The target was an FHA domain-containing protein from Frankia, possibly a single domain of it, with this sequence: MRTRSWAAEVAPDRAYFDRGDDGSAVFPANAASRLIPLTGARSLIGRRSRSLSISPRIDLSLDPEDTGVSRSHAVLDHPPGGPLTVTDLGSSNGTRLGDDLKLLVKGVAVELADGDRLYLGSWTRITFHAR

The starting binder was a 122-residue nanobody: QVQLVESGGGVVQAGGSLRLSCAASGSISGYNMLAWYRQAPGNVRRLVAAIYTAAGLINYEDSVRGRFTISRDNAENTVSLQMNSLKPEDTAIYYCNVFKNGGSGSDDESSWGQGTQVTVSS

Predicted starting complex, target first:
């Protein structure tokens, strides 16, 4: 049985930010990328809410916060022996795949490959690495 | 903003079953997440089960997986929780919640019921 190990690299993306029209958003100059191991079968992408018990594995409420990302934005599924997939859970601003920024259909799982990039919120890029 | 009323709580012996119901005053089809939470004596309120409505995905707290089933009925605007094989540690006030991600320039929307007590005696 072969089990892949995945990680998510979260970084601000200037080109993506410049495409957007969020008048209140500020690009986080000097923010470093973060590498987040995906250790469970399901990982939430979003922003933390203590009152709703939302504790995302990929948490965009940490400094710097991307308020264009929804609290319950998208989910990553990686069942044992299966592919990594992403599903938009009904985000306000959508989830986009690849350099074409193709908008994912909400509720429809999409398989991710090594090196695939997601764009969400005002400035967030997530790059997926298979190990 | 919808109002939520839970029902179906009560006292049951360990190993028994209860079905909780949450009636909404309006449409639940516009919410991103429909959920049941519980709060045991002396503890914080925590998620038991959720439906992510766009995907139809269901998530359960590990301790209830295989015993509890969350469901919804958009036509009757209800969210239900079937609880089987109940244990004393399931004793809590159970709350229904609906949640919608906020849009640009607006806050998230969340509504809570008043809660219904479930007591599981050994």
């Amino acid at each position: 049985m072969r089990t892949r190990s995945w990680a998510a690299e979260v970084a601000p993306d200037r080109a993506y930010f410049d495409r957007g029209d969020d008048g209140s958003a500020v690009f986080p100059a000097n923010a470093a990328s973060r590498l987040i191991p995906l250790t469970g079968a399901r990982s939430l992408i979003g922003r933390r809410s203590r009152s709703l018990s939302i504790s995302p594995r990929i948490d965009l409420s940490l400094d710097p916060e991307d308020t264009g990302v929804s609290r319950s934005h998208a989910v990553l599924d990686h069942p044992p022996g299966g592919p990594l997939t992403v599903t938009d859970l009904g985000s306000s601003n959508g989830t986009r795949l690849g350099d074409d920024l193709k908008l994912l259909v909400k509720g429809v799982a999409v398989e991710l490959a090594d090196g695939d990039r997601l764009y969400l919120g005002s400035w967030t890029r997530i790059t997926f690495h298979a190990r | 903003q919808v109002q939520l009323v839970e029902s179906g709580g009560g006292v049951v012996q360990a190993g028994g079953s209860l079905r909780l119901s949450c009636a909404a005053s309006g449409s639940i089809s516009g919410y991103n997440m429909l959920a049941w939470y519980r709060q045991a004596p002396g503890n914080v309120r925590r998620l038991v089960a959720a439906i992510y409505t766009a995907a139809g995905l269901i998530n359960y707290e590990d301790s209830v997986r295989g015993r509890f089933t969350i469901s919804r009925d958009n036509a009757e605007n209800t969210v239900s929780l079937q609880m089987n094989s109940l244990k004393p540690e399931d004793t809590a006030i159970y709350y229904c919640n609906v949640f919608k991600n906020g849009g640009s320039g607006s806050d998230d929307e969340s509504s809570w019921g008043q809660g219904t007590q479930v007591t599981v005696s050994s």

The site consisted mostly of target loops, including those bearing Leu52, Ser70 to Ser72 and Leu89 to Ser92, with Arg42 on a strand. The binder's framework Tyr37 and CDR3 Phe99 lay against target Leu52, while CDR2 met target Leu89, Gly107 and Arg42. CDR1 reached target Gly90, and CDR3 added hydrogen bonds and a salt bridge. Residues are numbered sequentially along each chain, not by an antibody scheme. All structures and outcomes here were computed, and no affinity was measured.

Each variant was built on the reference, the best design up to that point, and every mutation was in the binder. The first combined Ala55Leu and Ser110Lys. Ala55 had rested against target Gly107, and Ser110 had grazed target Leu52. The pair was predicted to diminish binding sharply. No reliable pose emerged, so crowding by leucine near the target backbone was only one possible cause.

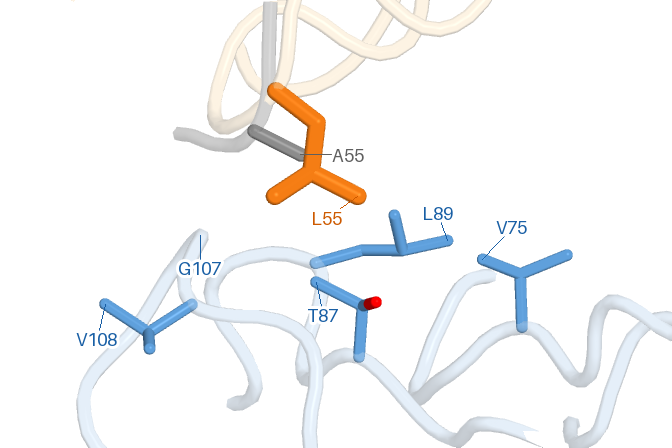
Ala55Leu near target Thr87, Leu89 and Gly107, with the old side chain gray, the new one orange and target residues blue. Throughout, dashed lines are the polar contacts of just the one model drawn; only those that persist from model to model count as bonds in the text.

Tyr52His and Leu57Phe both altered CDR2. Tyr52 had leaned on target Leu89, while Leu57 had brushed target Arg42, Val75, Asp77 and Leu89. This variant came out behind in the prediction. Phe57 settled against target Arg42 and Val75, and binder Asn32 gained a hydrogen bond to the target Leu89 backbone. However, His52 only skimmed target Ser72 and Leu89, and binder Ala55 lost its packing. The smaller, more polar ring may have covered the leucine less well.

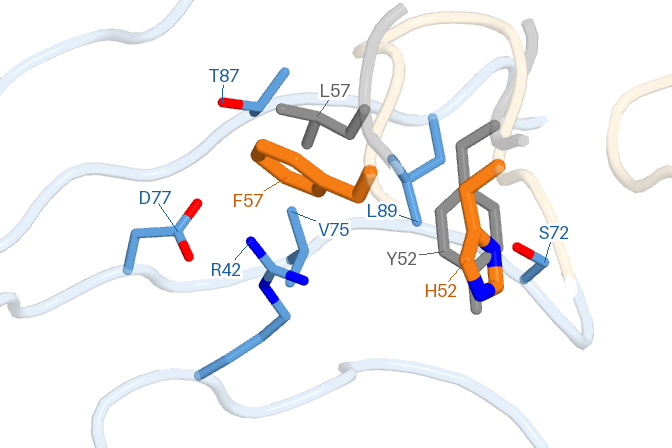
Tyr52His and Leu57Phe among target Arg42, Ser72, Val75 and Leu89.

Tyr52Asp replaced the same ring on target Leu89, and Ala54Asn changed a residue lightly touching target Asp88 to Gly90, Lys106 and Gly107. The calculation strongly disfavored the combination and could not place the binder with confidence. A carboxylate would plausibly be a poor partner for a hydrophobic leucine, though Asn54 may also have mattered.

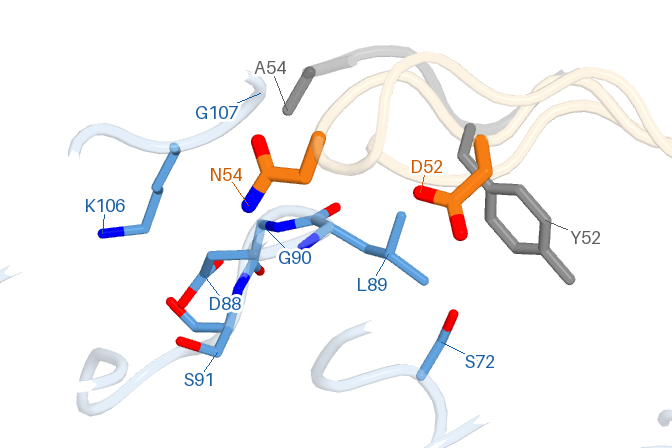
Tyr52Asp and Ala54Asn laid onto the reference pose, near target Leu89, Gly90 and Lys106.

Gly30Asn came with Ile58Asp. Gly30, in CDR1, had no lasting target contact, and Ile58, in CDR2, had hydrogen-bonded to target Arg42 through its backbone. The mutations were predicted to be helpful, and the variant became the reference. Asp58 kept the backbone bond, and Asn30 still had no steady partner. A negative charge in the arginine's neighborhood might have helped, but the contacts did not explain the gain.

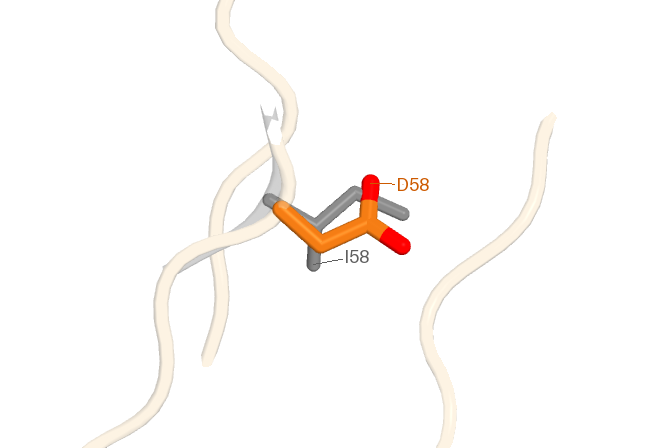
Ile58Asp, with no target residue close enough to be drawn.

In CDR3, Gly102Ser was paired with Asp108Ile. The Gly102 backbone had hydrogen-bonded to target Ser92, and Asp108 had formed the salt bridge with target Arg71. The variant fell far behind in the prediction, without a dependable pose. Isoleucine cannot pair with a charge, and serine may have resisted a backbone shape that glycine allowed.

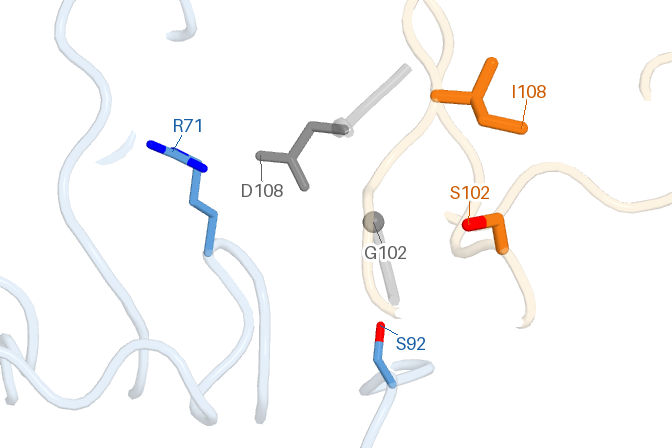
Gly102Ser and Asp108Ile overlaid on the reference pose, with target Arg71 and Ser92.

Leu57Phe appeared again, now with Asp58Thr. Leu57 had been in light contact with target Arg42, Val75 and Asp77, and the Asp58 backbone had bonded to that arginine. This pair was predicted to be harmful. Thr58 preserved the bond, and Phe57 pressed against target Arg42, Val75 and Leu89. Closer packing by phenylalanine had again accompanied a setback, although the loss of the aspartate's charge could also have been responsible.

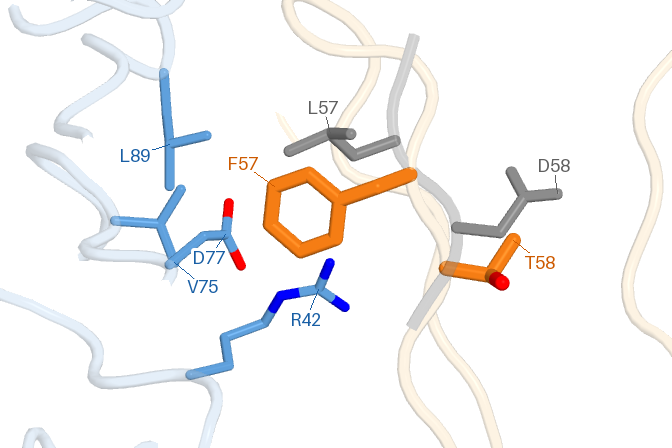
Leu57Phe and Asp58Thr beside target Arg42, Val75, Asp77 and Leu89.

The next variant carried Tyr52Ala and Asn97Arg. Tyr52 had covered target Leu89, and Asn97, in CDR3, had just reached target Leu52. Predicted binding was greatly diminished, and the complex had no well-defined arrangement. Alanine probably left Leu89 uncovered, while arginine would have brought bulk and charge toward the other leucine.

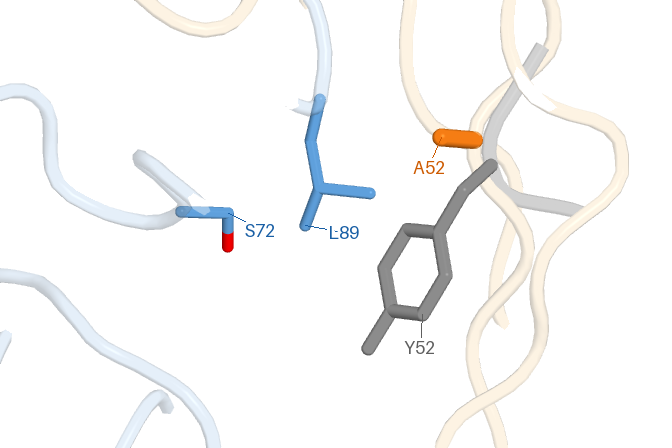
Tyr52Ala with target Ser72 and Leu89.

Ala55Met, Asp58Thr and Asn97Asp were tried together. Ala55 had grazed target Thr87, Leu89 and Gly107, Asp58 had made the backbone bond to target Arg42, and Asn97 had bordered target Leu52. The set was heavily disfavored by the calculation. With no trustworthy pose, both a long side chain at binder position 55 and a charge at 97 remained plausible causes.

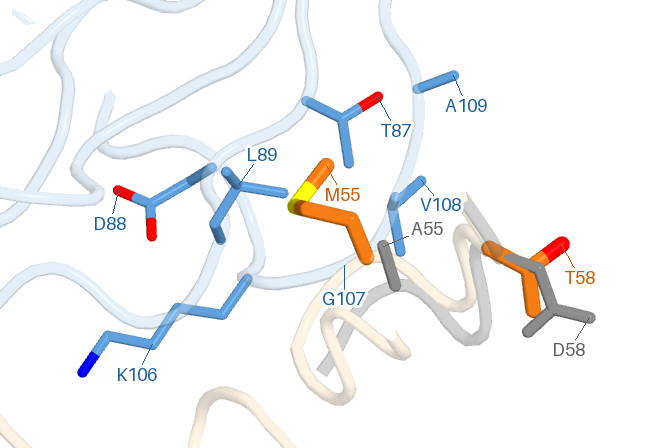
Ala55Met and Asp58Thr laid onto the reference pose, with target Thr87, Leu89 and Gly107.

Another variant joined Asn32Gly, Tyr52Gln and Leu57Ala. Asn32 had hydrogen-bonded to the target Gly90 backbone, Tyr52 had rested on target Leu89, and Leu57 had skimmed target Arg42, Val75 and Asp77. These mutations were predicted to be very harmful, and the binder's placement became uncertain. Each side chain shrank, which likely removed too much contact surface at once.

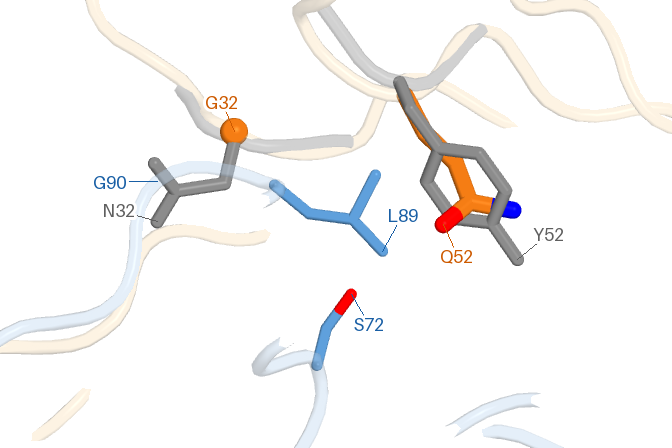
Asn32Gly and Tyr52Gln superimposed on the reference pose, near target Ser72, Leu89 and Gly90.

Tyr52Pro, Asn59Thr and Asn97Tyr changed the ring on target Leu89 and the residues faintly touching target Arg42 and Leu52, respectively. The prediction put this variant far behind the reference and gave no credible pose. Proline removed the aromatic surface and may have distorted CDR2, but its effect could not be separated from the others.

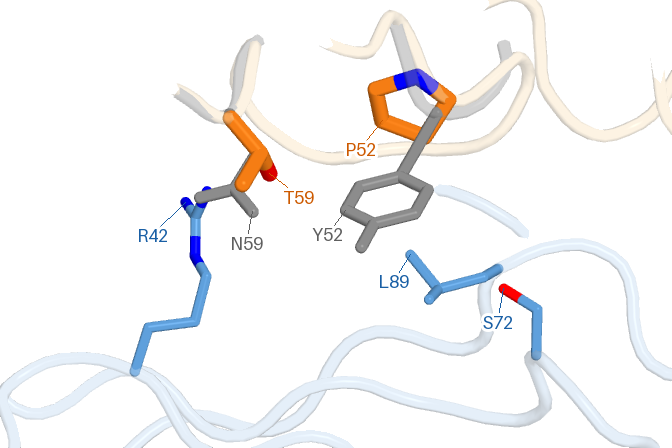
Tyr52Pro and Asn59Thr laid onto the reference pose, with target Arg42, Ser72 and Leu89.

Ala54Leu, Gly103Pro and Ser110Thr followed. Ala54 had sat against target Lys106, while Gly103 and Ser110 had brushed target Ser92 and Leu52, respectively. Together they were predicted to boost binding, and all three entered the reference. Leu54 lightly touched target Leu89, Gly90, Lys106 and Gly107, and Pro103 and Thr110 kept their predecessors' slight contacts. Binder Asn32 lost its hydrogen bond to target Gly90. The contacts offered no clear explanation, though proline may have stiffened CDR3 in a suitable shape.

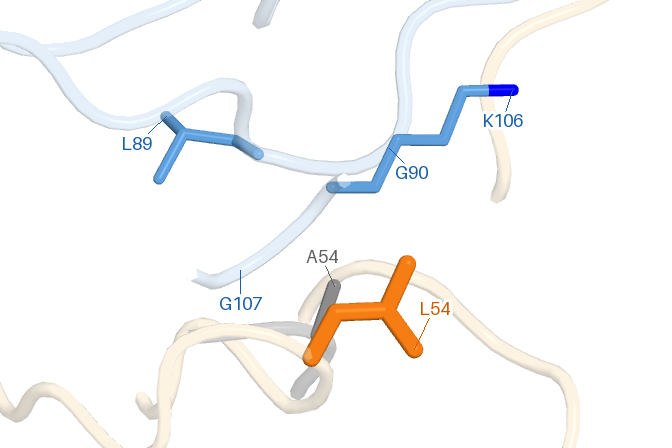
Ala54Leu beside target Leu89, Gly90, Lys106 and Gly107.

Phe99Trp and Gly105Thr both lay in CDR3. Phe99 had packed against target Leu52, and Gly105 had shared a backbone-to-backbone hydrogen bond with target Thr67. The calculation strongly disfavored this variant. Trp99 spread across target Leu52, Arg71 and Ser72. Thr105 hydrogen-bonded to target Arg47, Arg71 and Thr67 and lay against Gly68 and Val69. Meanwhile, binder Asn101 lost its packing on target Ser70 and its bond to the Ser72 backbone. The larger residues may have gained their contacts by displacing more valuable ones.

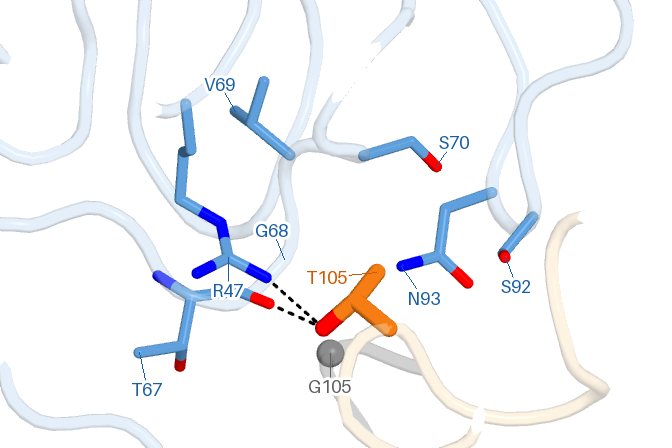
Gly105Thr among target Arg47, Thr67, Gly68 and Val69.

Tyr52Ile was combined with Leu54Gln. Tyr52 had lain on target Leu89, with Leu54 loosely touching that leucine and target Gly90, Lys106 and Gly107. The variant came out far behind in the prediction. Both new residues packed against target Leu89, and Gln54 also met Gly90. Binder Asn32 regained its bond to target Gly90 and binder Phe99 reached target Arg71, but the bond from binder Asp58 to target Arg42 disappeared. CDR2 may have sat differently with a branched side chain in place of the flat ring.

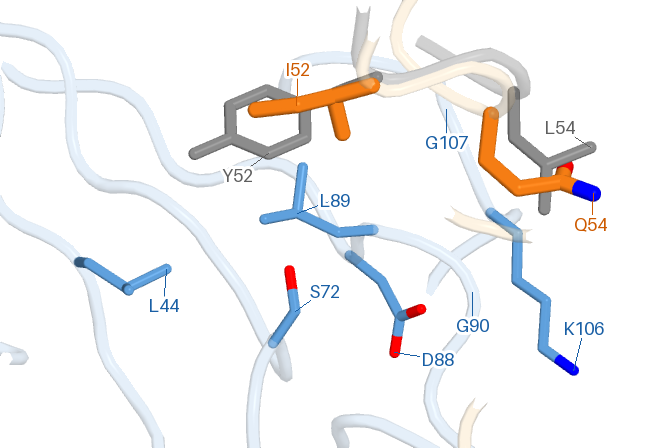
Tyr52Ile and Leu54Gln near target Ser72, Leu89, Gly90 and Lys106.

Asn97Asp, Asn101Gln and Thr110Met made up the next variant. Asn97 and Thr110 had grazed target Leu52. Asn101 had nestled against target Ser70 and hydrogen-bonded to the backbones of target Ser72 and Gly90. The changes were predicted to diminish binding severely, leaving no reliable pose. Glutamine retains the amide, but its extra carbon may have spoiled the hydrogen-bond geometry. Asp97 had also appeared in an earlier large setback.

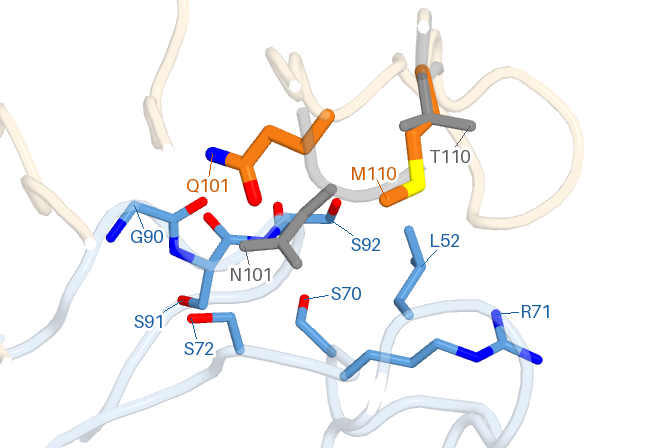
Asn101Gln and Thr110Met overlaid on the reference pose, with target Leu52, Ser70, Ser72 and Gly90.

Asn32Tyr and Asn101Leu replaced neighbors of target Gly90. Asn32 had lightly touched it and target Leu89, while Asn101 had engaged it along with target Ser70 and Ser72. This pair was predicted to be highly harmful. The binder found no convincing position. Leucine cannot make asparagine's side-chain hydrogen bonds, and tyrosine may have crowded the target loop.

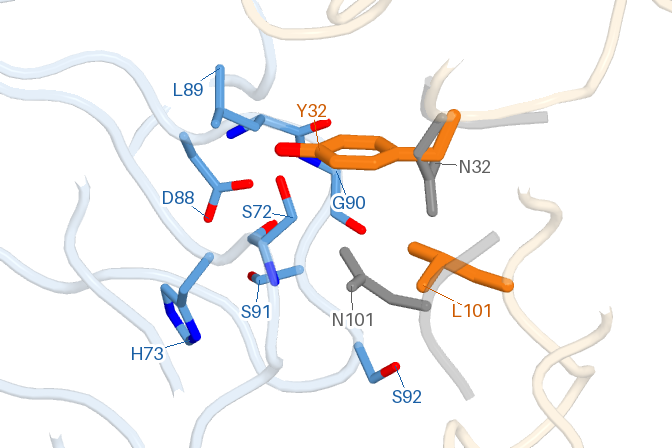
Asn32Tyr and Asn101Leu laid onto the reference pose, near target Ser72, Leu89 and Gly90.

Ala55Tyr and Pro103Tyr came next. Ala55 had skimmed target Thr87, Leu89 and Gly107, and Pro103 had just touched target Ser92. The calculation disfavored the variant by a wide margin. Tyr55 packed against target Val75, Thr87 and Leu89 and hydrogen-bonded to Asp77. Tyr103 met target Asn93 and binder Phe99 met target Arg71, but binder Asp58 lost its bond to target Arg42. Bulk at binder position 55 may have shifted CDR2, consistent with the leucine and methionine variants, although removing the proline could also have contributed.

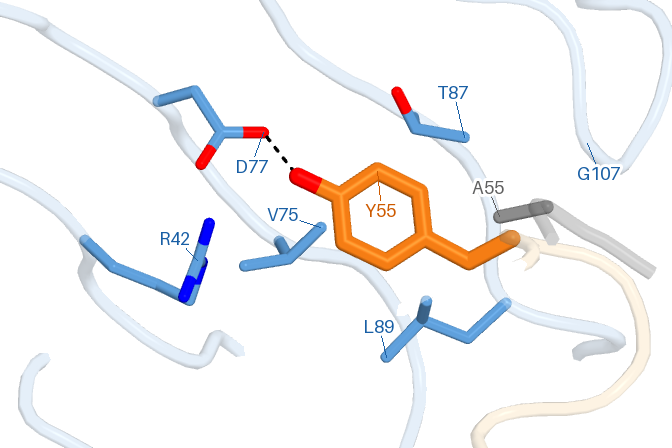
Ala55Tyr among target Val75, Asp77, Thr87 and Leu89.

Asp58Tyr was paired with Ser106Gly. Asp58 had held target Arg42 through its backbone, and Ser106, in CDR3, had brushed target Arg71. The variant came out ahead in the prediction and became the reference. Tyr58 kept the backbone bond and Gly106 the light touch, so these contacts did not account for the improvement. The result suggested that binder position 58 did not require a negative charge.

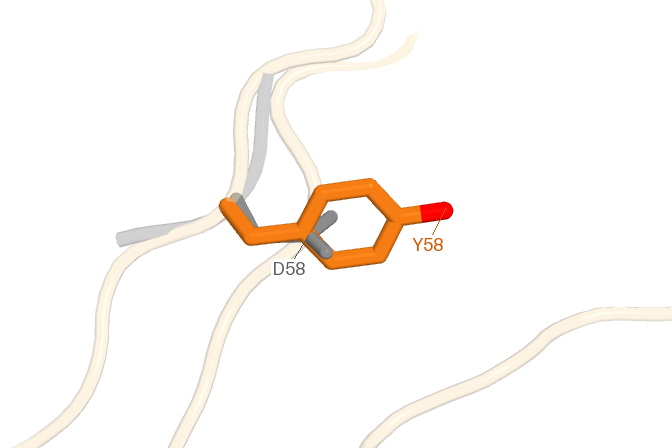
Asp58Tyr, with no target residue near enough to be shown.

That variant was the best design overall and came out far ahead of the starting nanobody in the prediction. It carried Gly30Asn, Ala54Leu, Ile58Tyr, Gly103Pro, Ser106Gly and Ser110Thr. Its confidently modelled interface preserved most of the original contacts and also showed binder Leu57 against target Arg42 and framework Trp112 against target Leu52.

Its sequence was: QVQLVESGGGVVQAGGSLRLSCAASGSISNYNMLAWYRQAPGNVRRLVAAIYTLAGLYNYEDSVRGRFTISRDNAENTVSLQMNSLKPEDTAIYYCNVFKNGPSGGDDETSWGQGTQVTVSS

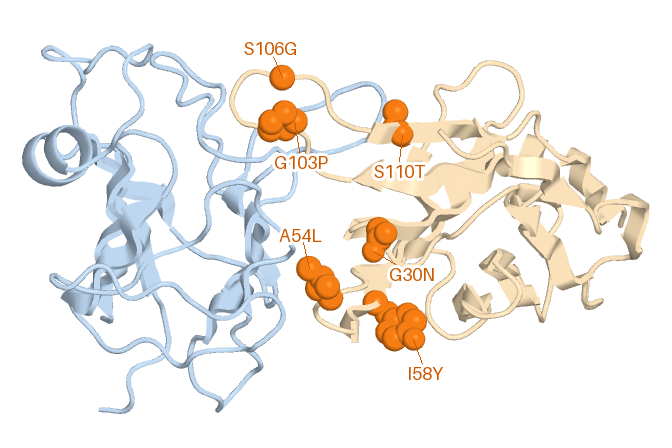
The whole final complex, with the target pale blue, the binder pale orange and side chains that differ from the start as orange spheres.

For this target, the predictions favored aromatic side chains on the leucines and compact polar ones against the loop backbones. Binder Tyr37, Phe99 and Trp112 gathered around target Leu52, and binder Tyr52 covered target Leu89. Binder Asn101 bonded to the backbones of target Ser72 and Gly90, binder Gly102 to target Ser92, and binder Asp108 paired with target Arg71. A small residue at binder position 55 suited the space by target Gly107. Binder position 58 kept its backbone bond to target Arg42 with quite different side chains.

The predicted gains came from positions with light, backbone-only or no contact, along with binder position 54. The calculation disfavored every variant that replaced binder Tyr52, Asn32, Leu57, Asn97 or Asn101, or enlarged Ala55, although mutations always came in groups and no single effect was isolated. It also disfavored added bulk that made new contacts while the hydrogen bond to target Arg42 or Ser72 was lost.